# Mutating a nanobody against acyl carrier protein

The target is acyl carrier protein from Flavobacteriaceae: MDTLKILDTIKDGLLDSIPNIAKEQIQLEAHLKNDLGIDSLSSMFFLTYLEDHIHGFEVNADTIEARHFNTLQTIYDYVLSELKVNTSVSVH

The starting nanobody, numbered sequentially along its chain: DVQLVESGGGLVQPGGSLRLSCAASGRTSSSGNMGWFRQAPGKEREFVVAILANFIVADAVSLEGRFTISRDNAKNTVYLQINSLRPEDTAVYYCASNLRIYPKGGRIKYKVHYWGQGTLVTVSS

Backbone model:
Amino acid sequence: MDTLKILDTIKDGLLDSIPNIAKEQIQLEAHLKNDLGIDSLSSMFFLTYLEDHIHGFEVNADTIEARHFNTLQTIYDYVLSELKVNTSVSVH
Amino acid sequence: DVQLVESGGGLVQPGGSLRLSCAASGRTSSSGNMGWFRQAPGKEREFVVAILANFIVADAVSLEGRFTISRDNAKNTVYLQINSLRPEDTAVYYCASNLRIYPKGGRIKYKVHYWGQGTLVTVSS
């Protein structure tokens, strides 16, 4: 699992889904709503992008929470956590 | 496979309200988003609203918030509340599961893995 490639893919997903943002705005502490302007429709576009571009990743309705959409860091951590569960084996 | 069964369609007066239900059975994805589409006579099927889990809701802006989706995960059922019904809301309403939606130049492109058979809503006056 290449975590830096996954992070870059997540950034590309935000760029694809949210109009009028630039890649330099997309830092780990950036708030998806307040800093980048994500809304409900762009959230659905974003999740579709991640499922299409991150092999083995699917959003899990039983684990995903609103807090995961707070920042780039929180959604990044969620994606990594779900990928580790999907492999069902060791982490690190 | 997933089976989707819509219910609740019918004939209503303008200004009225209607609640549609869609029960999912079979292998339902815990990750699957669910949503509603509609197809008016002579028009293409169009996106209405979708929900992921119980908190991410995306709707078509043109519908002015008159369409509210909710989900009961324990029953694998989604509901569509349609308020302030207008004659242009006359359509077959389709439940969808495992849908993906994409931006495309101001339009929404979509892929849907499972469709229901549809339920007819007729708004007449």

All structures and binding outcomes here are computed predictions, untested by experiment.

## L52G

Does L52G compromise predicted binding relative to the starting baseline? Yes, severely. Binder L52, in CDR2, rests against M44 on a target helix, and with glycine the complex cannot be modelled reliably. Losing a hydrophobic side chain and loosening the backbone may both contribute.

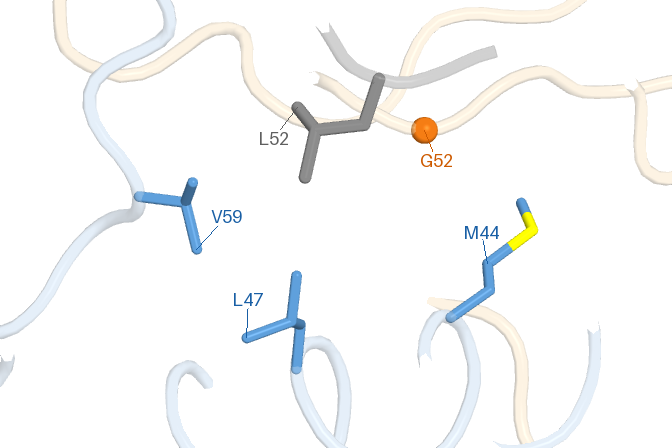
L52G beside target M44, L47 and V59, with the old side chain gray, the new orange and target residues blue. In every panel, a dashed line is a polar contact in that particular model; the description keeps to bonds found in a majority of the models.

## Y102D + I108N

Hypothetically, would Y102D + I108N make binding worse or better? Worse, by prediction. In CDR3, Y102 lies against target T48 and D52 and hydrogen-bonds to the latter, while I108 touches target L41. Neither replacement holds a stable contact, and binder I101 loses its backbone hydrogen bond to T48. Aspartate may be repelled by D52, and asparagine is a poor partner for leucine, but their effects cannot be separated.

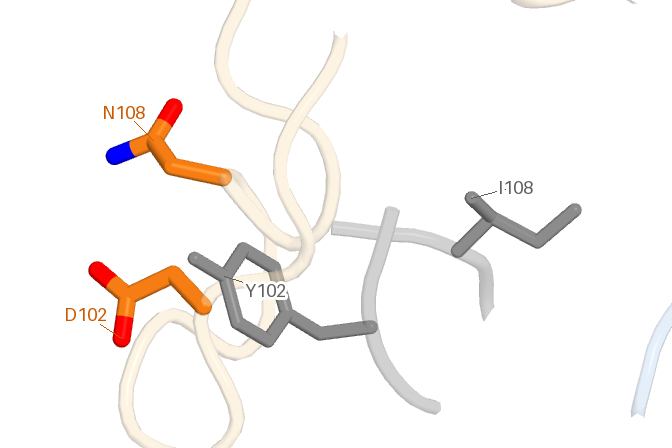
Y102D + I108N, with the old binder laid onto the new pose and no target residue near enough to draw.

## P103L

Is P103L worth synthesizing for tighter binding? Probably not, as predicted binding looks unchanged. Leucine takes over this CDR3 proline's contact with target F45, although binder Y102 loses its hydrogen bond to target D52. The baseline keeps proline.

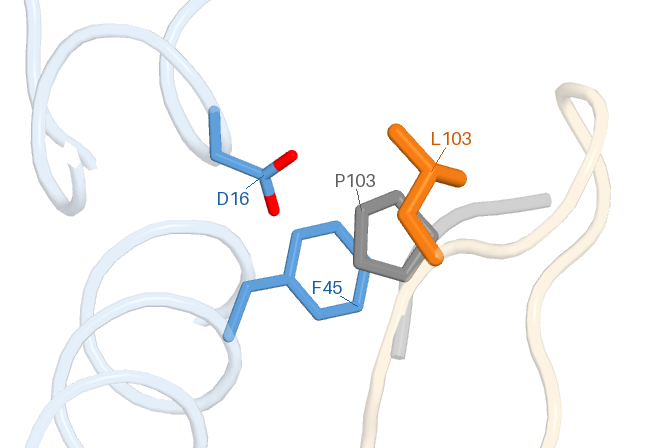
P103L near target D16 and F45.

## I51F + A53S

Does I51F + A53S reduce predicted affinity? Yes, sharply. These CDR2 residues only graze the target, I51 at M44 and A53 at A61 and I64, yet the variant has no dependable pose. Such light contacts explain little, though the bulky phenylalanine or the polar serine might disturb the loop's shape.

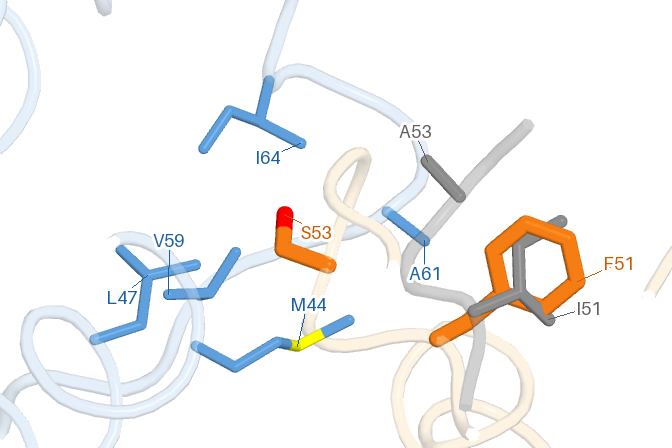
I51F + A53S laid onto the earlier design's pose, near target M44, L47, A61 and I64.

## S30L

Could you tell me whether S30L improves affinity? No, predicted affinity is steady. The backbone hydrogen bond from CDR1 residue S30 to target A61 gives way to a faint touch, while binder L52 gains contact with target I64. These changes may offset each other, and serine stays.

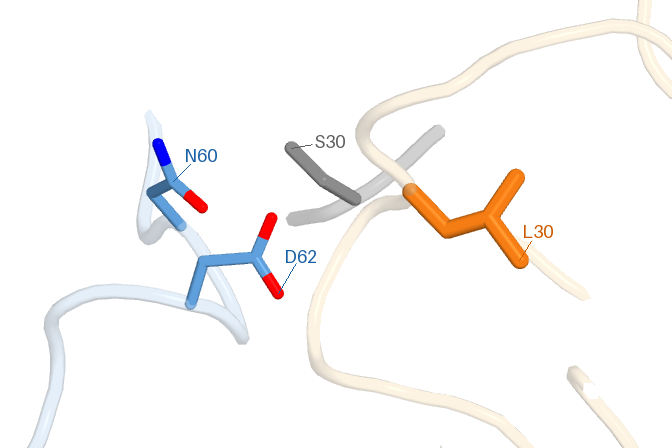
S30L near target N60 and D62.

## I51V

Would you label I51V beneficial, detrimental or neutral? Neutral, as modelled. At this CDR2 position, valine brushes target M44 just as isoleucine does, so the extra carbon seems to matter little. The baseline is still the starting design.

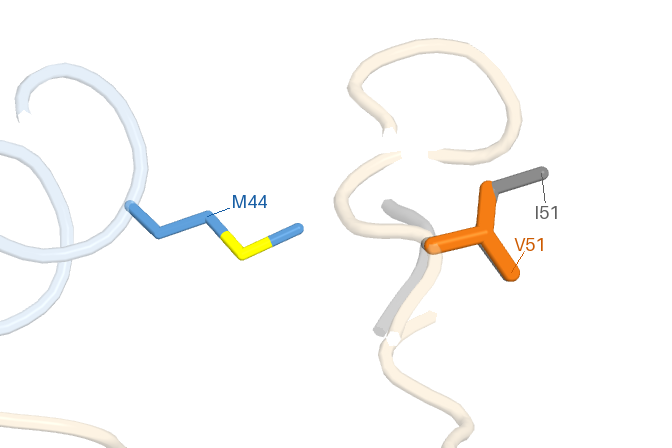
I51V beside target M44.

## S31G + L52G

Does S31G + L52G compromise binding? Yes, the predicted loss is large, and no credible pose emerges. CDR1 residue S31 only skims target V59 and A61, whereas L52G removes the CDR2 side chain that meets target M44. Since L52G alone has the same effect, we learn little about S31G.

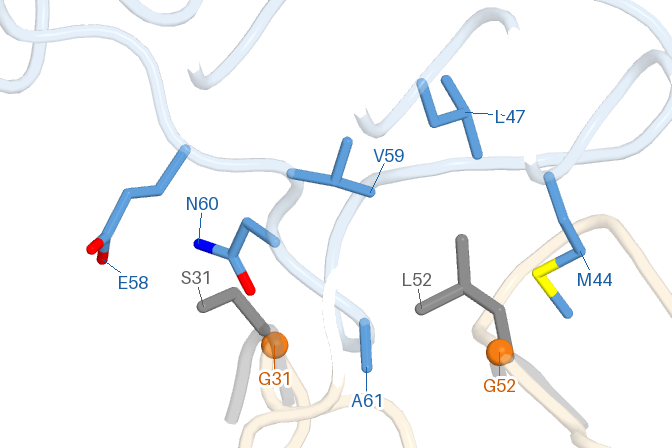
S31G + L52G laid onto the earlier design's pose, near target M44, L47, V59 and A61.

## L52S + I56Y

Would L52S + I56Y make this a worse binder or a better one? Much worse, the prediction says. In the baseline's CDR2, L52 contacts target M44, and I56 sits against target S43, M44 and F69. The variant cannot be placed with confidence. Serine may be too small and polar for this greasy patch, or tyrosine too large.

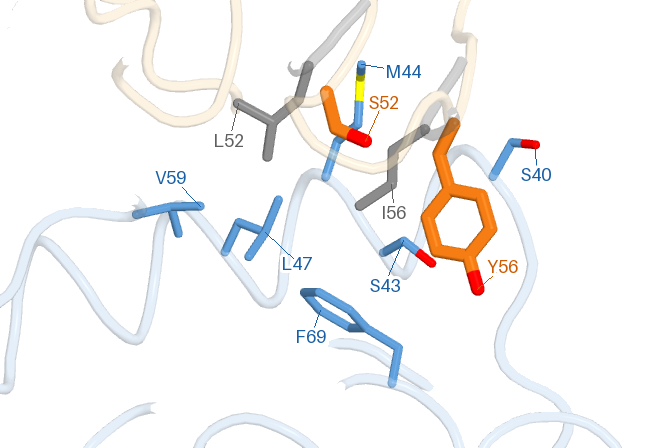
L52S + I56Y near target S40, S43, M44, L47 and F69.

## I101V

If tighter binding is the goal, is I101V worth making? Likely yes, since predicted binding improves. Valine preserves this CDR3 position's packing against target M44 and F45 and its backbone hydrogen bond to T48, while binder L52 loses contact with M44. The contacts do not explain the gain. I101V joins the baseline.

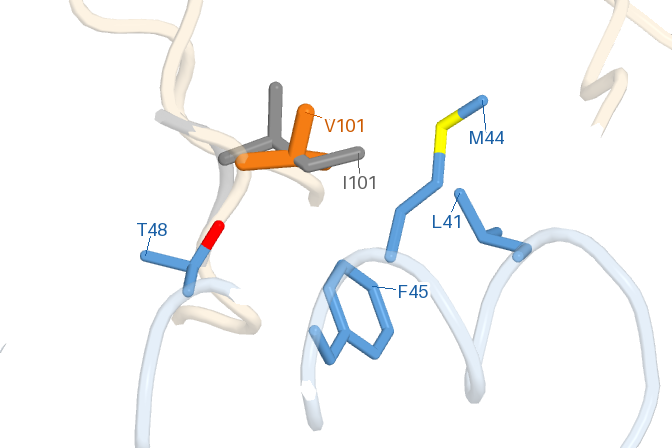
I101V among target L41, M44, F45 and T48.

## P103N

Does P103N lower affinity? No, it leaves predicted affinity about as it is. Asparagine lies against target F45 as proline does. Together with the leucine result, this suggests a CDR3 position that tolerates varied chemistry. Proline remains.

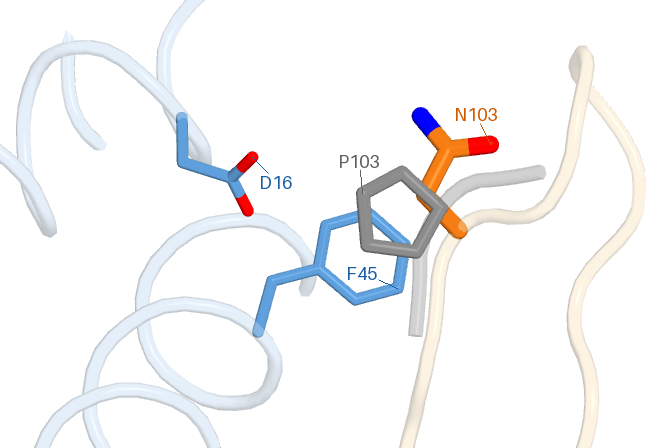
P103N near target D16 and F45.

## F55G + R100K

Can you say whether F55G + R100K improves affinity? It does not: predicted affinity drops steeply, with no trustworthy pose. F55 in CDR2 covers target I64, E65, A66 and F69, while R100 in CDR3 touches target T48 and forms salt bridges with E51 and D52. Lysine keeps the charge, so losing the aromatic ring is the likelier cause, though this step cannot prove it.

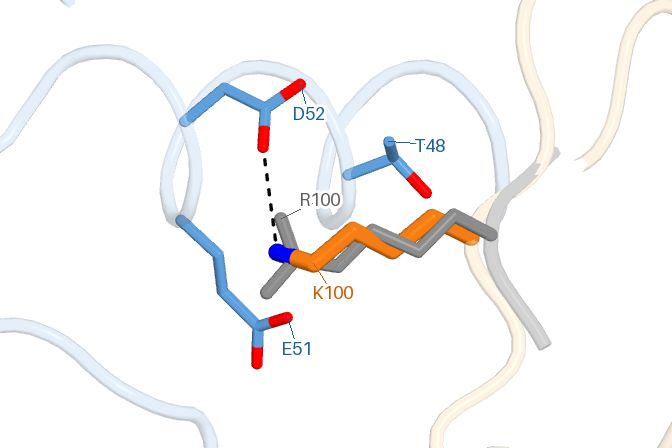
R100K near target T48, E51 and D52.

## S30N + V101I

Is S30N + V101I beneficial, detrimental or neutral? It is predicted to be neutral. In CDR1, N30 keeps the backbone hydrogen bond to target A61 and adds contact with target E58, while binder S31 settles against target V59. In CDR3, isoleucine retains valine's contacts with target M44, F45 and T48. The extra contacts bring no net gain, and neither mutation is kept.

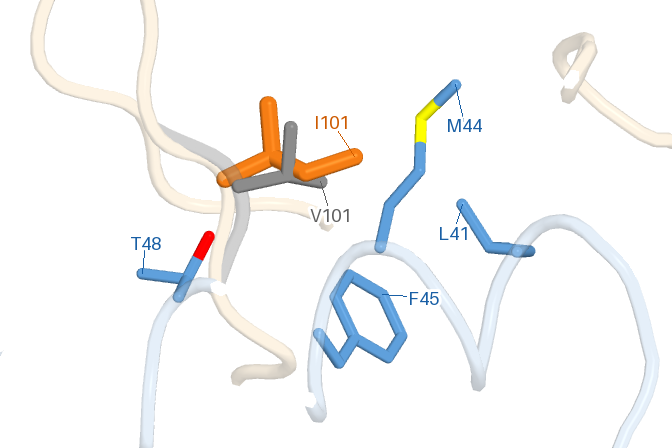
V101I among target L41, M44, F45 and T48.

## R100K + V101A

Does R100K + V101A compromise binding relative to the baseline? No, it is a predicted improvement. In CDR3, lysine still touches target T48 and pairs with D52, though not E51, and alanine keeps valine's contacts with target M44, F45 and T48.

The CDR2 contacts shift too. Binder L52 regains target M44, A53 meets target I64, and N54 hydrogen-bonds to the backbone of target A61. Meanwhile, binder A50 and I56 leave M44, and A58 leaves target L41. The smaller side chains may let the binder seat differently, but neither earns the credit alone. Both enter the baseline.

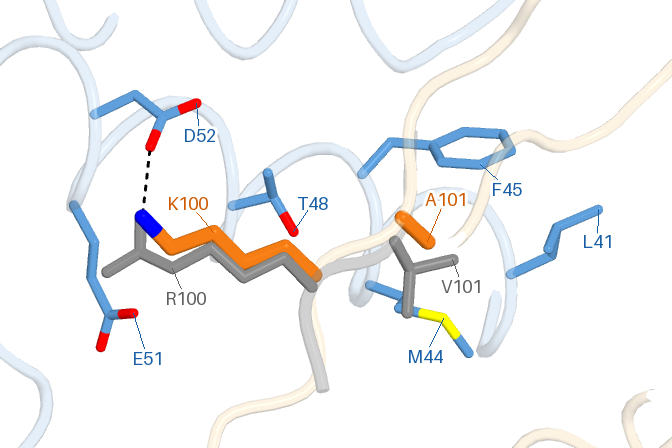
R100K + V101A near target M44, F45, T48, E51 and D52.

## N33I + A101V

Hypothetically, is binding worse or better with N33I + A101V? Better, as computed. CDR1 residue N33 hardly reaches target L47, whereas isoleucine packs against both L47 and M44, plausibly a better match for these nonpolar side chains. Valine in CDR3 retains alanine's contacts.

Binder A50 returns to M44 and L52 extends to target L47 and F69, while the contacts just gained by A53 and N54 disappear. The benefit belongs to the pair, and both are carried forward.

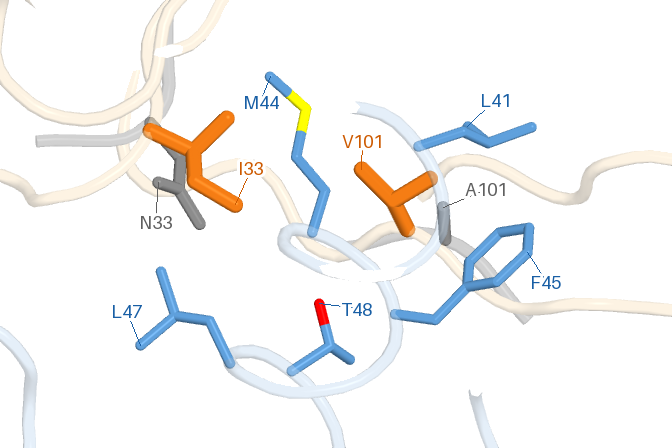
N33I + A101V near target M44, F45, L47 and T48.

## L52Y + V101T

Is L52Y + V101T worth synthesizing for a tighter grip? No, it is predicted to bind far worse. In CDR2, leucine spans target M44, L47 and F69, but tyrosine holds only L47. In CDR3, threonine keeps target F45 and T48 but trades packing against M44 for a hydrogen bond to its backbone. Binder I56 picks up M44, yet S30 and framework residue N73 lose their hydrogen bonds to target A61. Added bulk, added polarity or both may disrupt the fit.

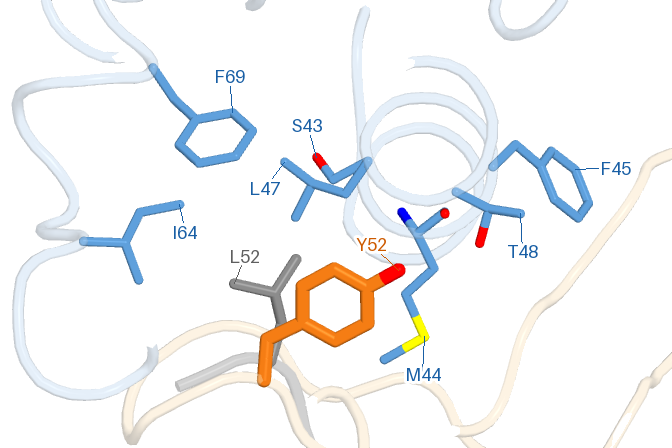
L52Y near target M44, L47, I64 and F69.

## S30G + F55L

Does S30G + F55L reduce affinity? Yes, predicted affinity falls. Glycine in CDR1 loses the backbone hydrogen bond to target A61 and only brushes target E51, E58 and V59. Leucine in CDR2 keeps target I64, E65 and A66 but misses F69. S30L gave up that same bond without penalty, which points toward the missing ring, although glycine's flexibility could also matter.

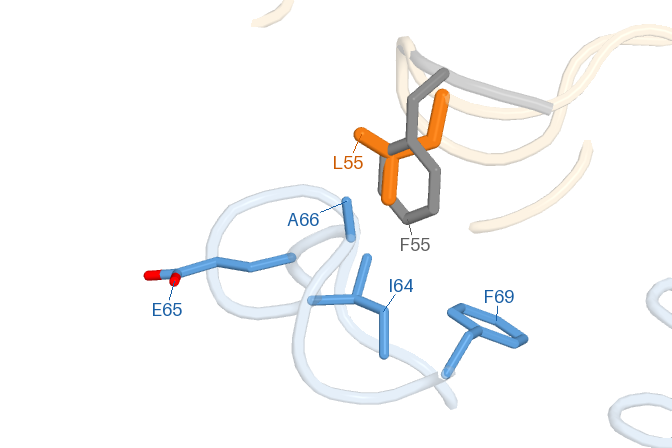
F55L beside target I64, E65, A66 and F69.

## I33N + V101Q

Could you tell me whether I33N + V101Q raises affinity? No, predicted affinity drops a long way. Back in CDR1, asparagine gives up isoleucine's packing against target M44 and L47, barely reaching M44. Glutamine preserves valine's CDR3 contacts, but binder L52 loses target M44 and F69, and A53 loses target A61. Placing polar amides around M44 probably weakens the hydrophobic cluster.

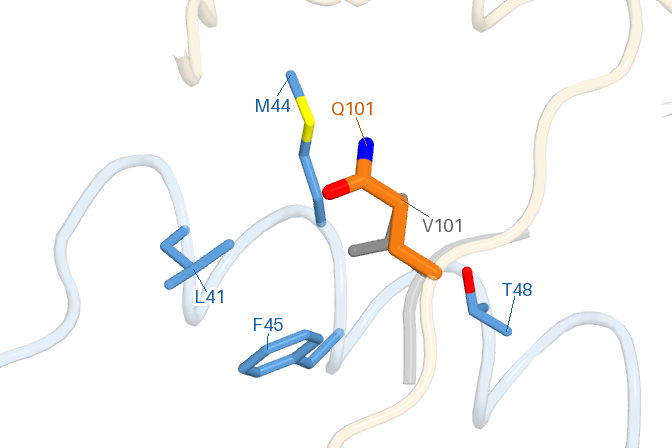
V101Q among target L41, M44, F45 and T48.

## V101I

Which label fits V101I: beneficial, detrimental or neutral? Neutral, by prediction. Isoleucine makes the same CDR3 contacts with target M44, F45 and T48, though binder K100 loses a salt bridge to target E51 that is present in this baseline. Valine stays, but its earlier advantage seems to depend on the surrounding residues.

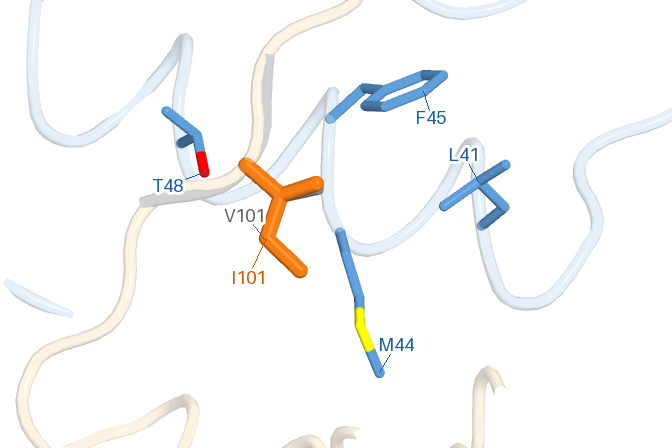
V101I beside target L41, M44, F45 and T48.

## G32A + I33Y

Does G32A + I33Y compromise binding? Yes, heavily, according to the prediction. In CDR1, alanine turns glycine's light touch on target V59 and A61 into packing. Tyrosine keeps target M44 and adds hydrogen bonds to M44 and T48, but gives up L47. Binder I56 gains M44, while L52 loses target F69 and A53 loses target A61. The larger side chains may crowd CDR2 out of place. Neither is kept.

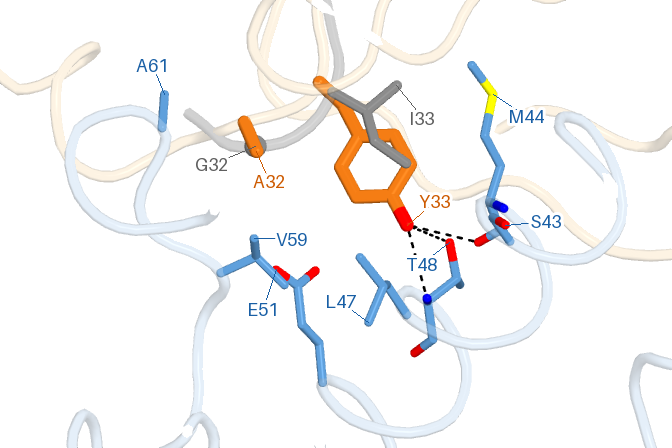
G32A + I33Y near target M44, L47, T48, V59 and A61.

## What the target wants

The best design carries N33I + R100K + I101V and has a confidently modelled interface, with predicted binding far better than the start: DVQLVESGGGLVQPGGSLRLSCAASGRTSSSGIMGWFRQAPGKEREFVVAILANFIVADAVSLEGRFTISRDNAKNTVYLQINSLRPEDTAVYYCASNLKVYPKGGRIKYKVHYWGQGTLVTVSS

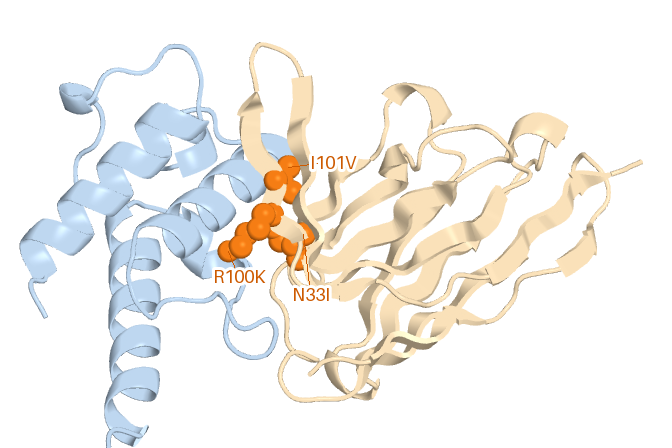
The final complex, with the target pale blue, the binder pale orange and side chains that differ from the start as orange spheres.

The predictions favor hydrophobic side chains of moderate size around target M44, F45, L47 and F69: isoleucine at binder position 33, leucine at 52, and valine or another small aliphatic residue at 101. They also favor keeping F55 against target I64, E65, A66 and F69, with binder I56 and I108 filling out the nonpolar contacts. Near target E51 and D52, the preferred designs have a positive charge at binder position 100 and tyrosine at 102. Hydrogen bonds involving the backbone link binder V57 to target S40, V101 to T48, and S30 and N73 to A61.

Binder position 103 tolerates variety, as does 30 with leucine or asparagine. The clearest thing to avoid is glycine at 52. Variants that shrink F55, put aspartate at 102, or bring tyrosine or polar groups into the cluster around M44 also fare worse in the predictions, though each carries a second mutation. Against this target, a snug nonpolar fit appears to count for more than extra hydrogen bonds.